Designing a helical minibinder for a LAGLIDADG homing endonuclease

This site posed a problem of mixed chemistry. Aromatic and aliphatic side chains, which favor burial, lay among arginines and a lysine, which need water or polar partners. A binder had to cover the first kind without stranding the second. The target was a LAGLIDADG homing endonuclease from Bdelloidea, possibly a single domain of it, and the binder had 66 residues. All structures and effects on binding were computed estimates, untested by experiment.

Target sequence: MGSSATFLRAYIENQNGTFYSRVDHDSITQRYTIPYVIGNTKEEHSRWLRAALIRAVYYCTSVLDFNRERIYLEVSCLANGYTIEFVEKRIEQFFTHFAVLSLRSDLDQQIYKKLRRRLFNFASEQKRMIEKYQELEKKKK

Starting binder: LSKKEKIRELKKEFLRASREAYKIIGEAAKEAKKKSPEEAEEVIENGVDILMGMALEYQQRVAYLQ

Computed backbone of the complex, before any changes:
Amino acid sequence: MGSSATFLRAYIENQNGTFYSRVDHDSITQRYTIPYVIGNTKEEHSRWLRAALIRAVYYCTSVLDFNRERIYLEVSCLANGYTIEFVEKRIEQFFTHFAVLSLRSDLDQQIYKKLRRRLFNFASEQKRMIEKYQELEKKKK
Amino acid sequence: LSKKEKIRELKKEFLRASREAYKIIGEAAKEAKKKSPEEAEEVIENGVDILMGMALEYQQRVAYLQ
């Protein structure tokens, strides 16, 4: 067995040239929590959930581990007072925005690998669009 | 600890974690390259993903301390 480590909720492992990673749950002392936010908590928790799903895609090499983290995040919202409708809508928006495929129930490893690469491409494309908008705003006065 | 001190300590931990992650990624990539160029590329792709995820986690922790 090769080297392994846990950092910032990421578990990573080198399995003799095969890289494995997932969200770490073994070192968590409190489970099913969501962050405390001040003000418009619904909007802030929506943003947090989207970022947490993006993090889950970044962290998990395996679709099985991604699905486990997704379910953990869903349950965390429910346990902290959000409705099933709130959660289902945000999950649907996530898959639609980053995958454009109806893959929640049909997600396998090959399709998941494409999702991981599409997420990277969307992030780069979104950054370029924001930079273009900011450049145009500077020229418009 | 104050909010500023907590953020400073979190930055130290993030930098240390990043260095260790780079080390593990590099070791995995060297081992994968012995097998095939395709396996080495996959290790690098997964390594970039992990580093991006760690940066996102760090940014969120900083945001929720402020």
């Amino acid at each position: 067995m090769g080297s392994s480590a846990t950092f910032l909720r990421a578990y990573i492992e080198n399995q003799n040239g095969t890289f494995y990673s997932r969200v770490d749950h073994d070192s968590i002392t409190q489970r099913y929590t969501i962050p405390y936010v001040i003000g418009n908590t619904k909007e802030e928790h929506s943003r947090w959930l989207r970022a947490a799903l993006i993090r889950a895609v970044y962290y998990c090499t395996s679709v099985l581990d991604f699905n486990r983290e997704r379910i953990y995040l869903e349950v965390s919202c429910l346990a902290n007072g959000y409705t099933i409708e709130f959660v289902e809508k945000r999950i649907e928006q996530f898959f639609t925005h980053f995958a454009v495929l109806s893959l929640r129930s049909d997600l396998d490893q090959q399709i998941y690998k494409k999702l991981r690469r599409r997420l990277f491409n969307f992030a780069s494309e979104q950054k370029r669009m924001i930079e273009k908008y900011q450049e145009l705003e500077k020229k418009k006065k | 600890l104050s909010k500023k001190e907590k953020i400073r300590e979190l930055k130290k931990e993030f930098l240390r974690a990043s260095r260790e992650a780079y080390k593990i990624i590099g070791e995995a990539a060297k081992e994968a390259k012995k097998k095939s160029p395709e396996e080495a590329e996959e290790v690098i792709e997964n390594g970039v993903d992990i580093l991006m995820g760690m940066a996102l986690e760090y940014q969120q922790r900083v945001a929720y301390l402020q």

In the starting model, the binder's first helix ran along the target's Phe7, Leu8, Ile12 and Phe19. Its second helix crossed the target's Tyr58 and Tyr59 and offered carboxylates to Arg55, Lys113, Arg116 and Arg117. Each candidate carried substitutions in the binder and was compared with the running best, initially this starting design.

In the E31R/E42S variant, the predicted bond with the target was weaker than in the running best. The binder's Glu31 had rested against the target's Asn16, and its Glu42 had paired with the target's Lys113. The candidate could not be placed reliably. Removing two acids and adding an arginine may have suited this basic site poorly, though neither substitution was tested alone.

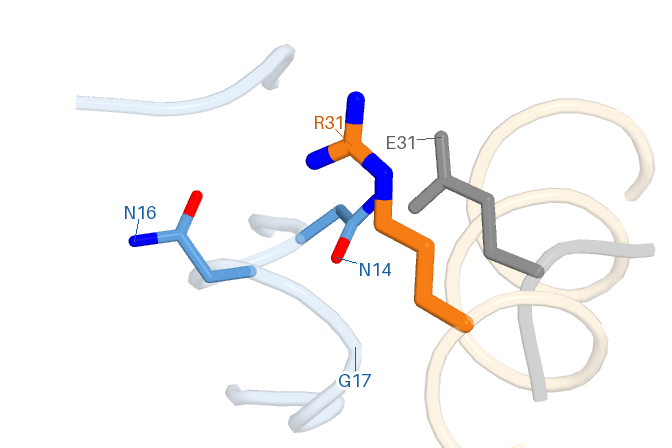
E31R near the target's Asn14, Asn16 and Gly17, with the old side chain gray, the new one orange and target residues blue. Dashes in these pictures mark polar contacts in a single prediction; only those that persist from model to model count as bonds in the text.

It would seem from the modelling that L1Q left affinity for the target lower. Leu1, at the binder's flexible tip, had made no lasting contact, and the candidate's position on the target was uncertain. The contacts offered no explanation.

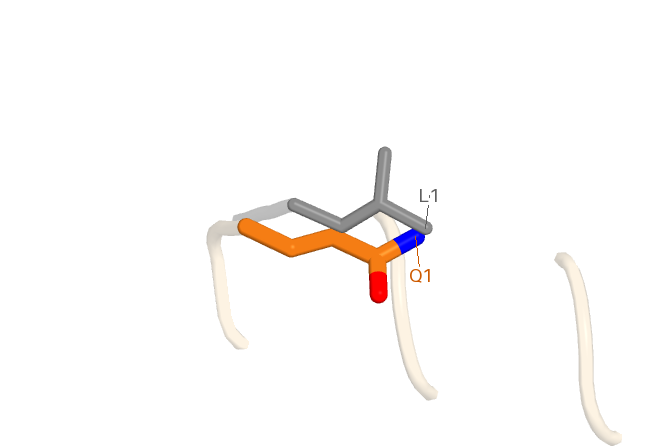
L1Q, with no target residue near enough to be drawn.

In the D49S/G53P variant, predicted recognition of the target was far poorer than that of the running best. The binder's Asp49 had touched the target's Tyr58 and formed salt bridges with Arg116 and Arg117, while its Gly53 had just grazed the target's Arg55, Tyr58 and Tyr59. No dependable complex emerged. Proline lacks the amide hydrogen that a helix needs, so it plausibly distorted the second helix, although serine's share was unknown.

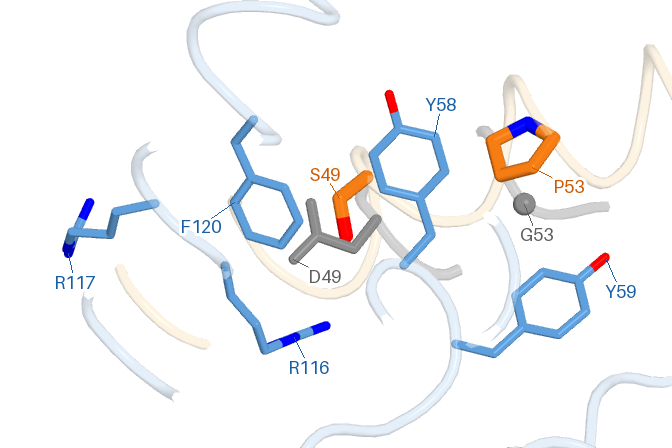
D49S/G53P with the target's Tyr58, Tyr59, Arg116, Arg117 and Phe120.

A28R/D49V was predicted to weaken binding greatly, and the candidate had no well-defined placement. The binder's small Ala28 had sat against the target's Asn14, where arginine may have lacked room. Valine at binder position 49 is β-branched and a mediocre helix former. Either could have been responsible.

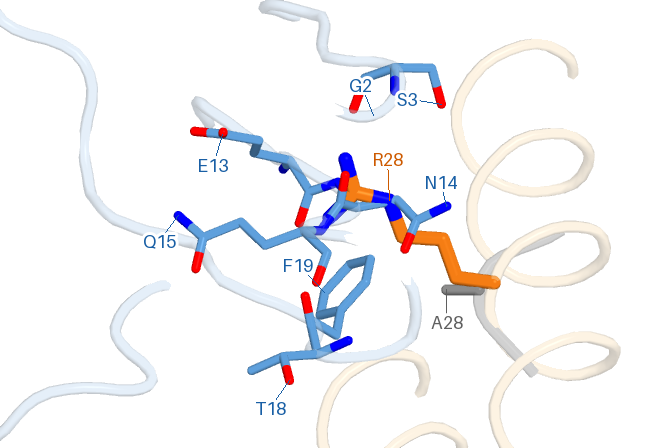
A28R laid onto the earlier design's pose, near the target's Ser3, Asn14 and Phe19.

With K35I/Y64R, the modelled bond was much weaker, and the binding geometry was again unresolved. The binder's Lys35 had hydrogen-bonded to the backbone of the target's Asn16, which an isoleucine side chain cannot do. At the opposite end of the interface, its Tyr64 had lain against the target's Pro35 and Trp48, rings that probably suited an aromatic partner better than arginine.

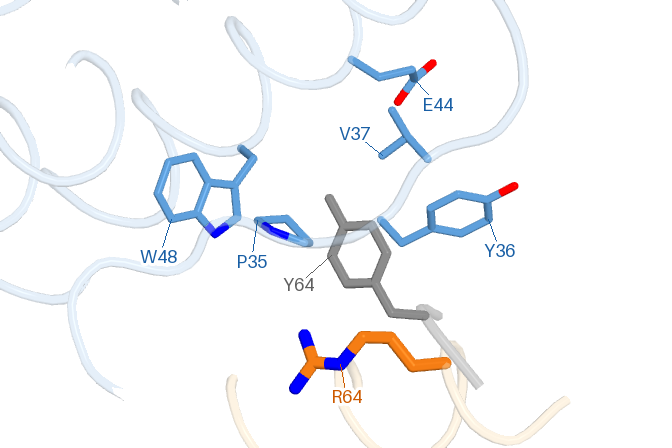
Y64R near the target's Pro35, Tyr36 and Trp48.

I25V/E57Q appeared in the calculations to leave affinity far lower. The binder's Ile25 had packed against the target's Phe19, and its Glu57 had touched the target's Leu8 and paired with Arg55. Valine shortened one side chain and glutamine neutralized the other, but without a trustworthy model of the complex, their costs remained conjecture.

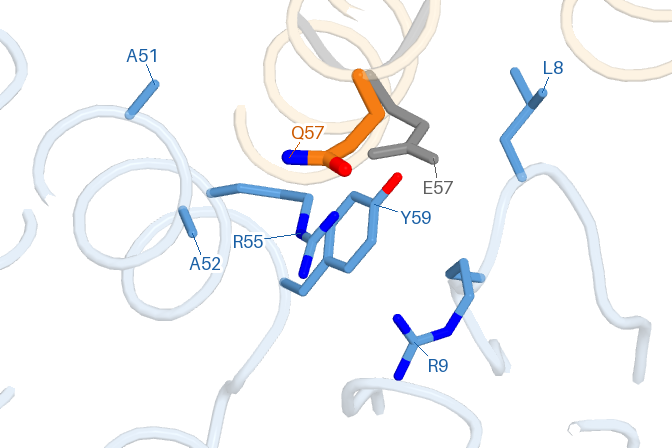
E57Q laid onto the earlier design's pose, near the target's Leu8, Arg55 and Tyr59.

In the K3R/I50L variant, computed recognition was greatly improved, and this candidate became the running best. The binder's Lys3 had lacked a steady partner, whereas Arg3 formed a salt bridge with the target's Glu137. Its Leu50 kept isoleucine's contacts with the target's Ile12, Phe19 and Tyr59 but left Ser21. Nearby, the binder's Ile24 gained the target's Phe19 as its Asn46 lost it. Leucine favors helices and may have fitted this hydrophobic patch better, but credit belonged to the pair.

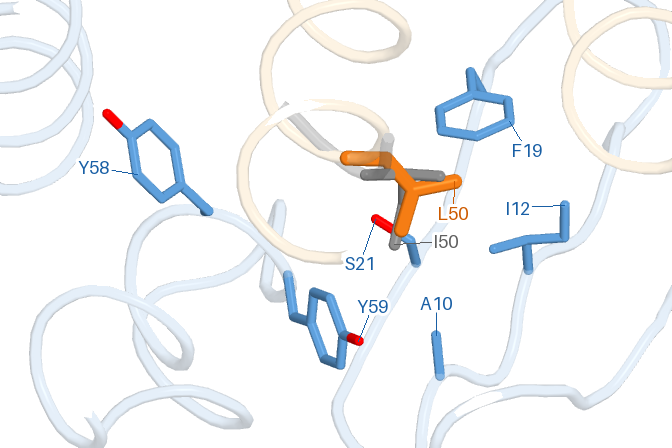
I50L among the target's Ile12, Phe19, Ser21 and Tyr59.

R16Q/Q60E weakened predicted binding. Binder position 16 had no regular partner before or after. The binder's Gln60 had touched the target's Tyr133, while Glu60 instead paired with the target's Arg47 and touched Ala51. Binder contacts with the target's Ala5, Ile130 and Glu137 were also lost, so the new salt bridge may not have repaid the packing given up.

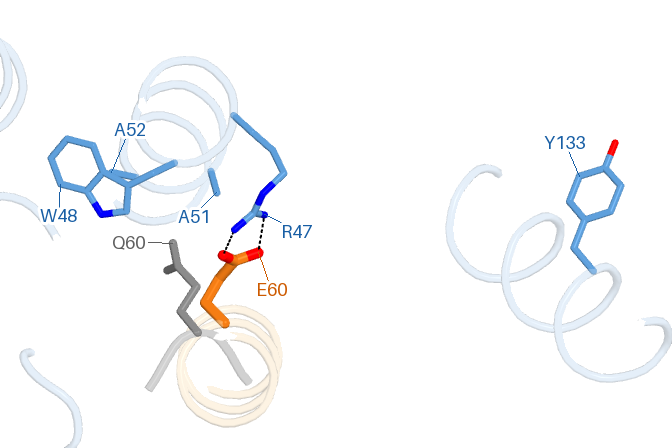
Q60E with the target's Arg47, Ala51 and Tyr133.

For A17I/N46I, the expected bond was far weaker than in the running best, and no convincing pose was found. The binder's Ala17 had fitted against the target's Phe7 and Leu8, where isoleucine may have been too bulky. Its Asn46 had touched the target's Thr61 and hydrogen-bonded to Arg116, a bond that a hydrocarbon side chain could not preserve.

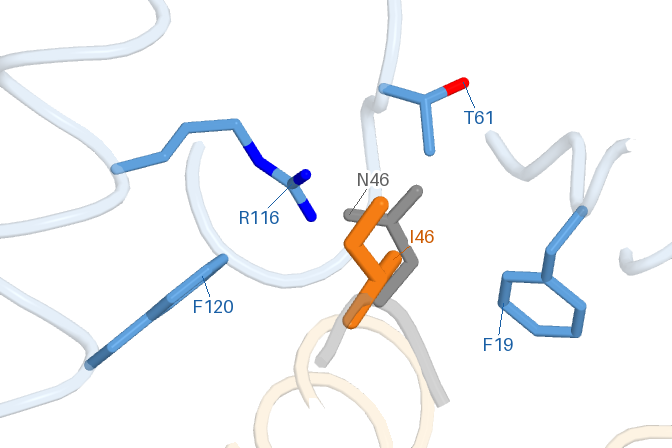
N46I near the target's Phe19, Thr61, Arg116 and Phe120.

It would seem that D49G left predicted affinity higher, and it was carried forward. The binder's Asp49 had touched the target's Tyr58 and paired with Arg116. Gly49 only brushed the target's Tyr58 and Phe120, while the binder's Glu45 gained packing against Phe120 and its Val48 lost it. This lone substitution showed that the salt bridge was dispensable here. Perhaps removing the side chain eased the helix's approach to the aromatic rings. The earlier serine and valine candidates therefore could not be explained simply by loss of the acid.

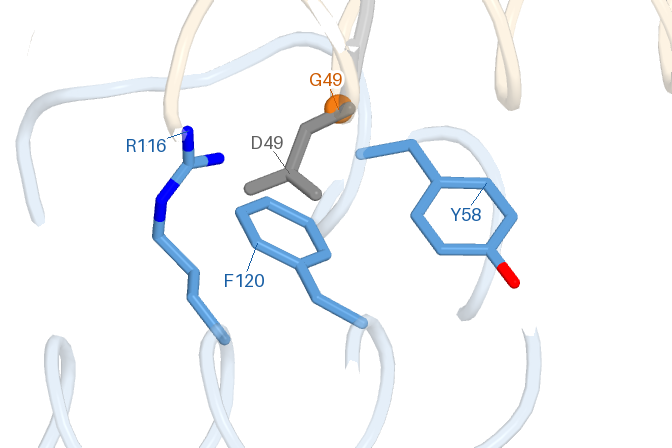
D49G beside the target's Tyr58, Arg116 and Phe120.

In the E57D/A63G variant, modelled recognition was far poorer. The binder's Asp57 retained the salt bridge to the target's Arg55 but lost glutamate's contact with Leu8, and its Ile24 left the target's Ser4 and Phe19. Binder position 63 had no steady contact in either form. Keeping the charge was thus insufficient in this pair, perhaps because aspartate has less reach, or because both new residues are poorer helix formers.

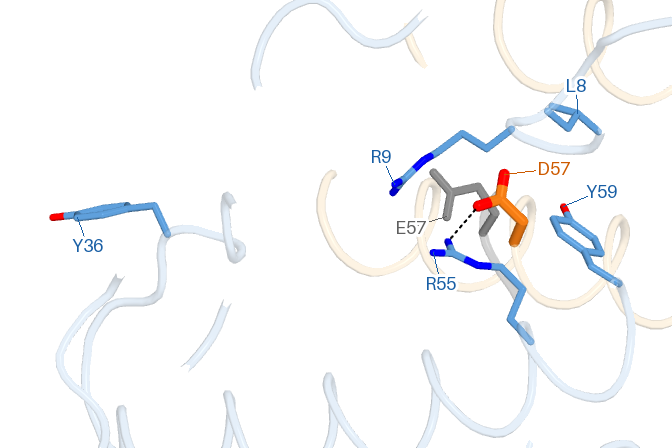
E57D with the target's Leu8, Arg55 and Tyr59.

V48M/L56F strengthened binding in the models and became the running best. Neither Val48 nor Met48 of the binder held a steady target contact. Its Leu56 had packed against the target's Ile54 and Arg55, whereas Phe56 met Ala51, Ile54 and Tyr58. The binder's Tyr64 also gained a hydrogen bond to the backbone of the target's Tyr36. The broad ring probably suited this nonpolar surface, although methionine might have helped by stabilizing the helix.

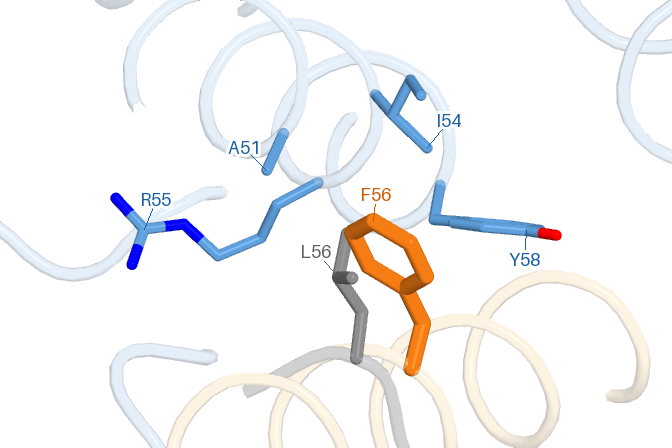
L56F with the target's Ala51, Ile54, Arg55 and Tyr58.

With L10D/E57Q, the computed bond was much weaker than in the running best. The binder's Leu10 had skimmed the target's Leu8, and Asp10 made no lasting contact. Its Gln57 reduced the salt bridge with the target's Arg55 to a hydrogen bond. The binder also lost packing from Arg61 to the target's Leu8 and from Tyr64 to Pro35. Weaker attraction to the arginine, or a new charge near a nonpolar patch, could have contributed.

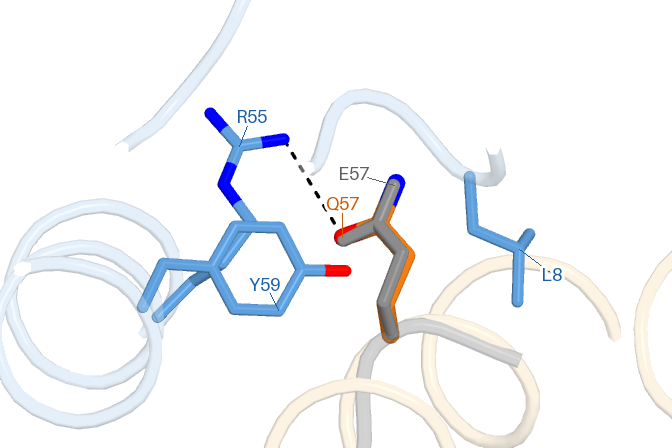
E57Q near the target's Leu8, Arg55 and Tyr59.

E57N/Y64L seemed to leave predicted affinity far lower. The binder's Asn57 touched the target's Arg55 and hydrogen-bonded to Tyr59 and the Leu8 backbone, but the salt bridge was gone. Its Leu64 lost tyrosine's hold on the target's Pro35 and the Tyr36 backbone. The new hydrogen bonds apparently did not offset the combined losses.

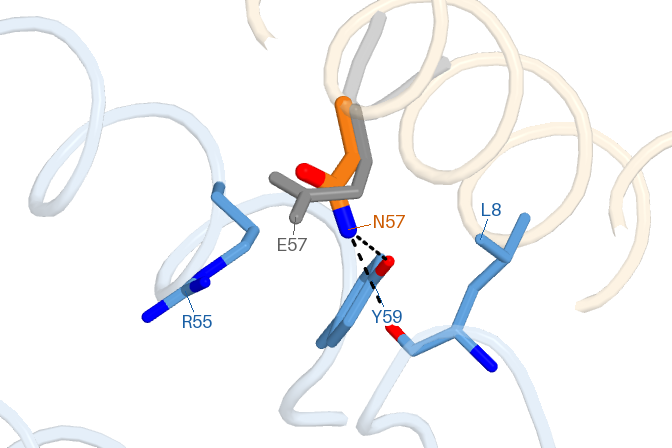
E57N with the target's Leu8, Arg55 and Tyr59.

In the F14A/N46Y variant, expected recognition was far poorer. Binder position 14 only grazed the target's Leu8 with either side chain. The binder's Tyr46 packed against the target's Phe19, Thr61 and Arg116 but lacked asparagine's hydrogen bond to Arg116, and its Ile24 lost the target's Asn14 and Phe19. As with isoleucine at 46, the missing polar bond may have mattered, though removing Phe14 could also have loosened the binder's fold.

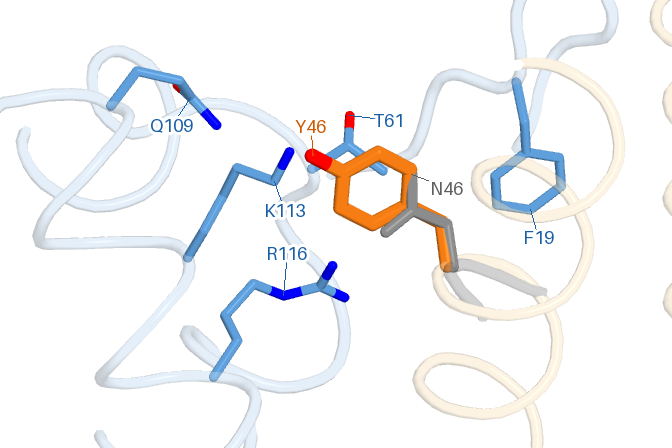
N46Y among the target's Phe19, Thr61 and Arg116.

I24P/E27F sharply weakened modelled binding. The binder's Ile24 had spanned the target's Ser3, Ser4, Ile12, Asn14 and Phe19, while Pro24 scarcely reached Ile12 and Asn14. Its Phe27 gave up glutamate's hydrogen bond to the target's Ser3 for a glancing contact with Asn14. Both positions lost their grip, and proline probably disturbed the first helix too.

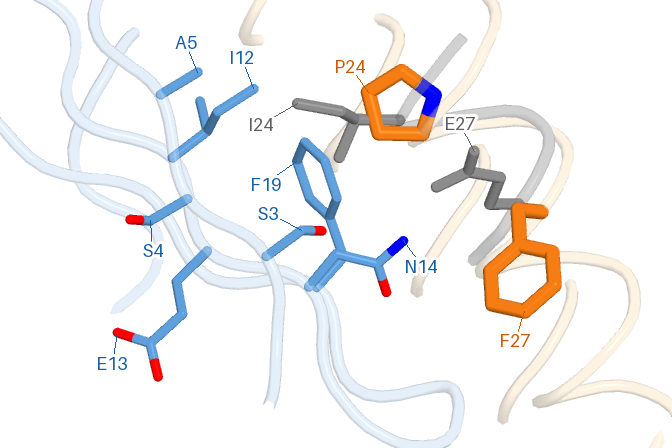
I24P/E27F with the target's Ser3, Ser4, Ile12, Asn14 and Phe19.

In the E20I variant, the predicted bond was about as strong as in the running best, which was retained. Both glutamate and isoleucine at binder position 20 packed against the target's Phe7. This suggested that the contact depended on the side chain's carbons rather than its charge.

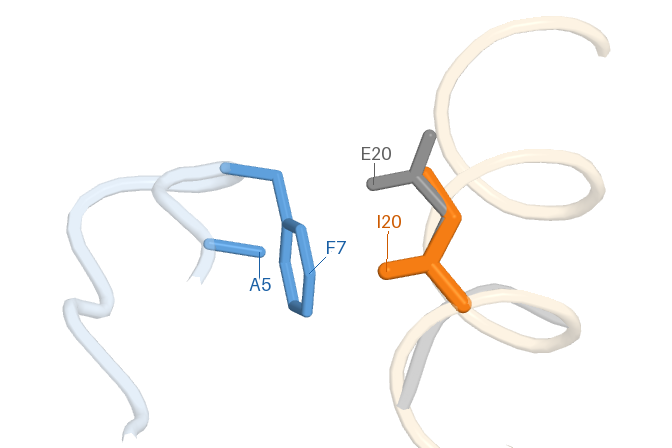
E20I beside the target's Ala5 and Phe7.

It would seem that G53Y left computed affinity far lower. The binder's Gly53 had lightly touched the target's Tyr58 and Tyr59, and Tyr53 packed against both and against Arg55. However, the binder's Met52 lost the target's Tyr58, its Ala21 lost Phe7 and its Glu13 lost Leu8, despite some new contacts elsewhere. The ring probably displaced the helices. Together with the proline candidate, this suggested a position with little tolerance for anything larger than glycine.

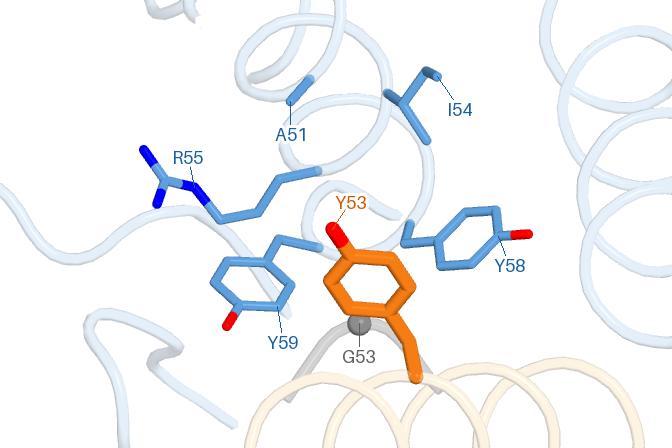
G53Y among the target's Arg55, Tyr58 and Tyr59.

The best design overall combined K3R, V48M, D49G, I50L and L56F. It was predicted to bind far better than the starting design, with a confidently modelled interface.

Final binder: LSRKEKIRELKKEFLRASREAYKIIGEAAKEAKKKSPEEAEEVIENGMGLLMGMAFEYQQRVAYLQ

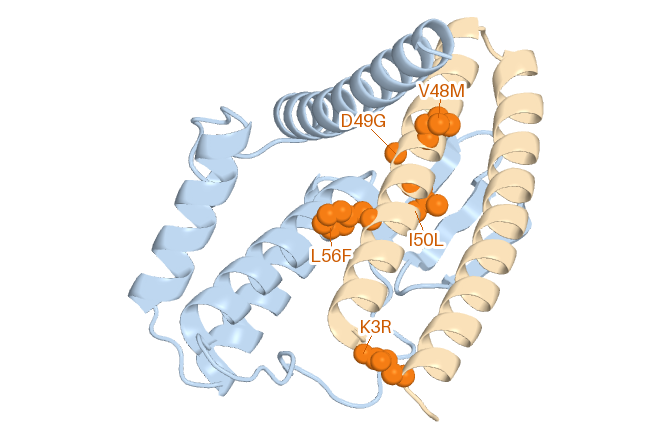
The final complex, with the target pale blue, the binder pale orange and side chains that differ from the start as orange spheres.

The predictions favored nonpolar coverage of the target's exposed rings and aliphatic groups. Binder Ile24, Ile25 and Leu50 covered the patch around the target's Ile12 and Phe19. Binder Ala17, Ala21 and Met54 met the target's Phe7, where position 20 tolerated either glutamate or isoleucine. An aromatic residue at binder position 56 suited the target's Ala51, Ile54 and Tyr58, while glycines at binder positions 49 and 53 appeared to leave room for that tyrosine.

Around this packing, the predictions favored keeping binder Glu57 for the target's Arg55, Asn46 for Arg116, Glu42 for Lys113, and Tyr64 for Pro35 and the Tyr36 backbone. These preferences came from paired substitutions and were less certain. The models argued against prolines within the helices, bulk at binder position 53 and shortening or neutralizing Glu57. They also cautioned against prizing salt bridges for their own sake, since one candidate gained a bridge and fared worse, while another gave one up and improved.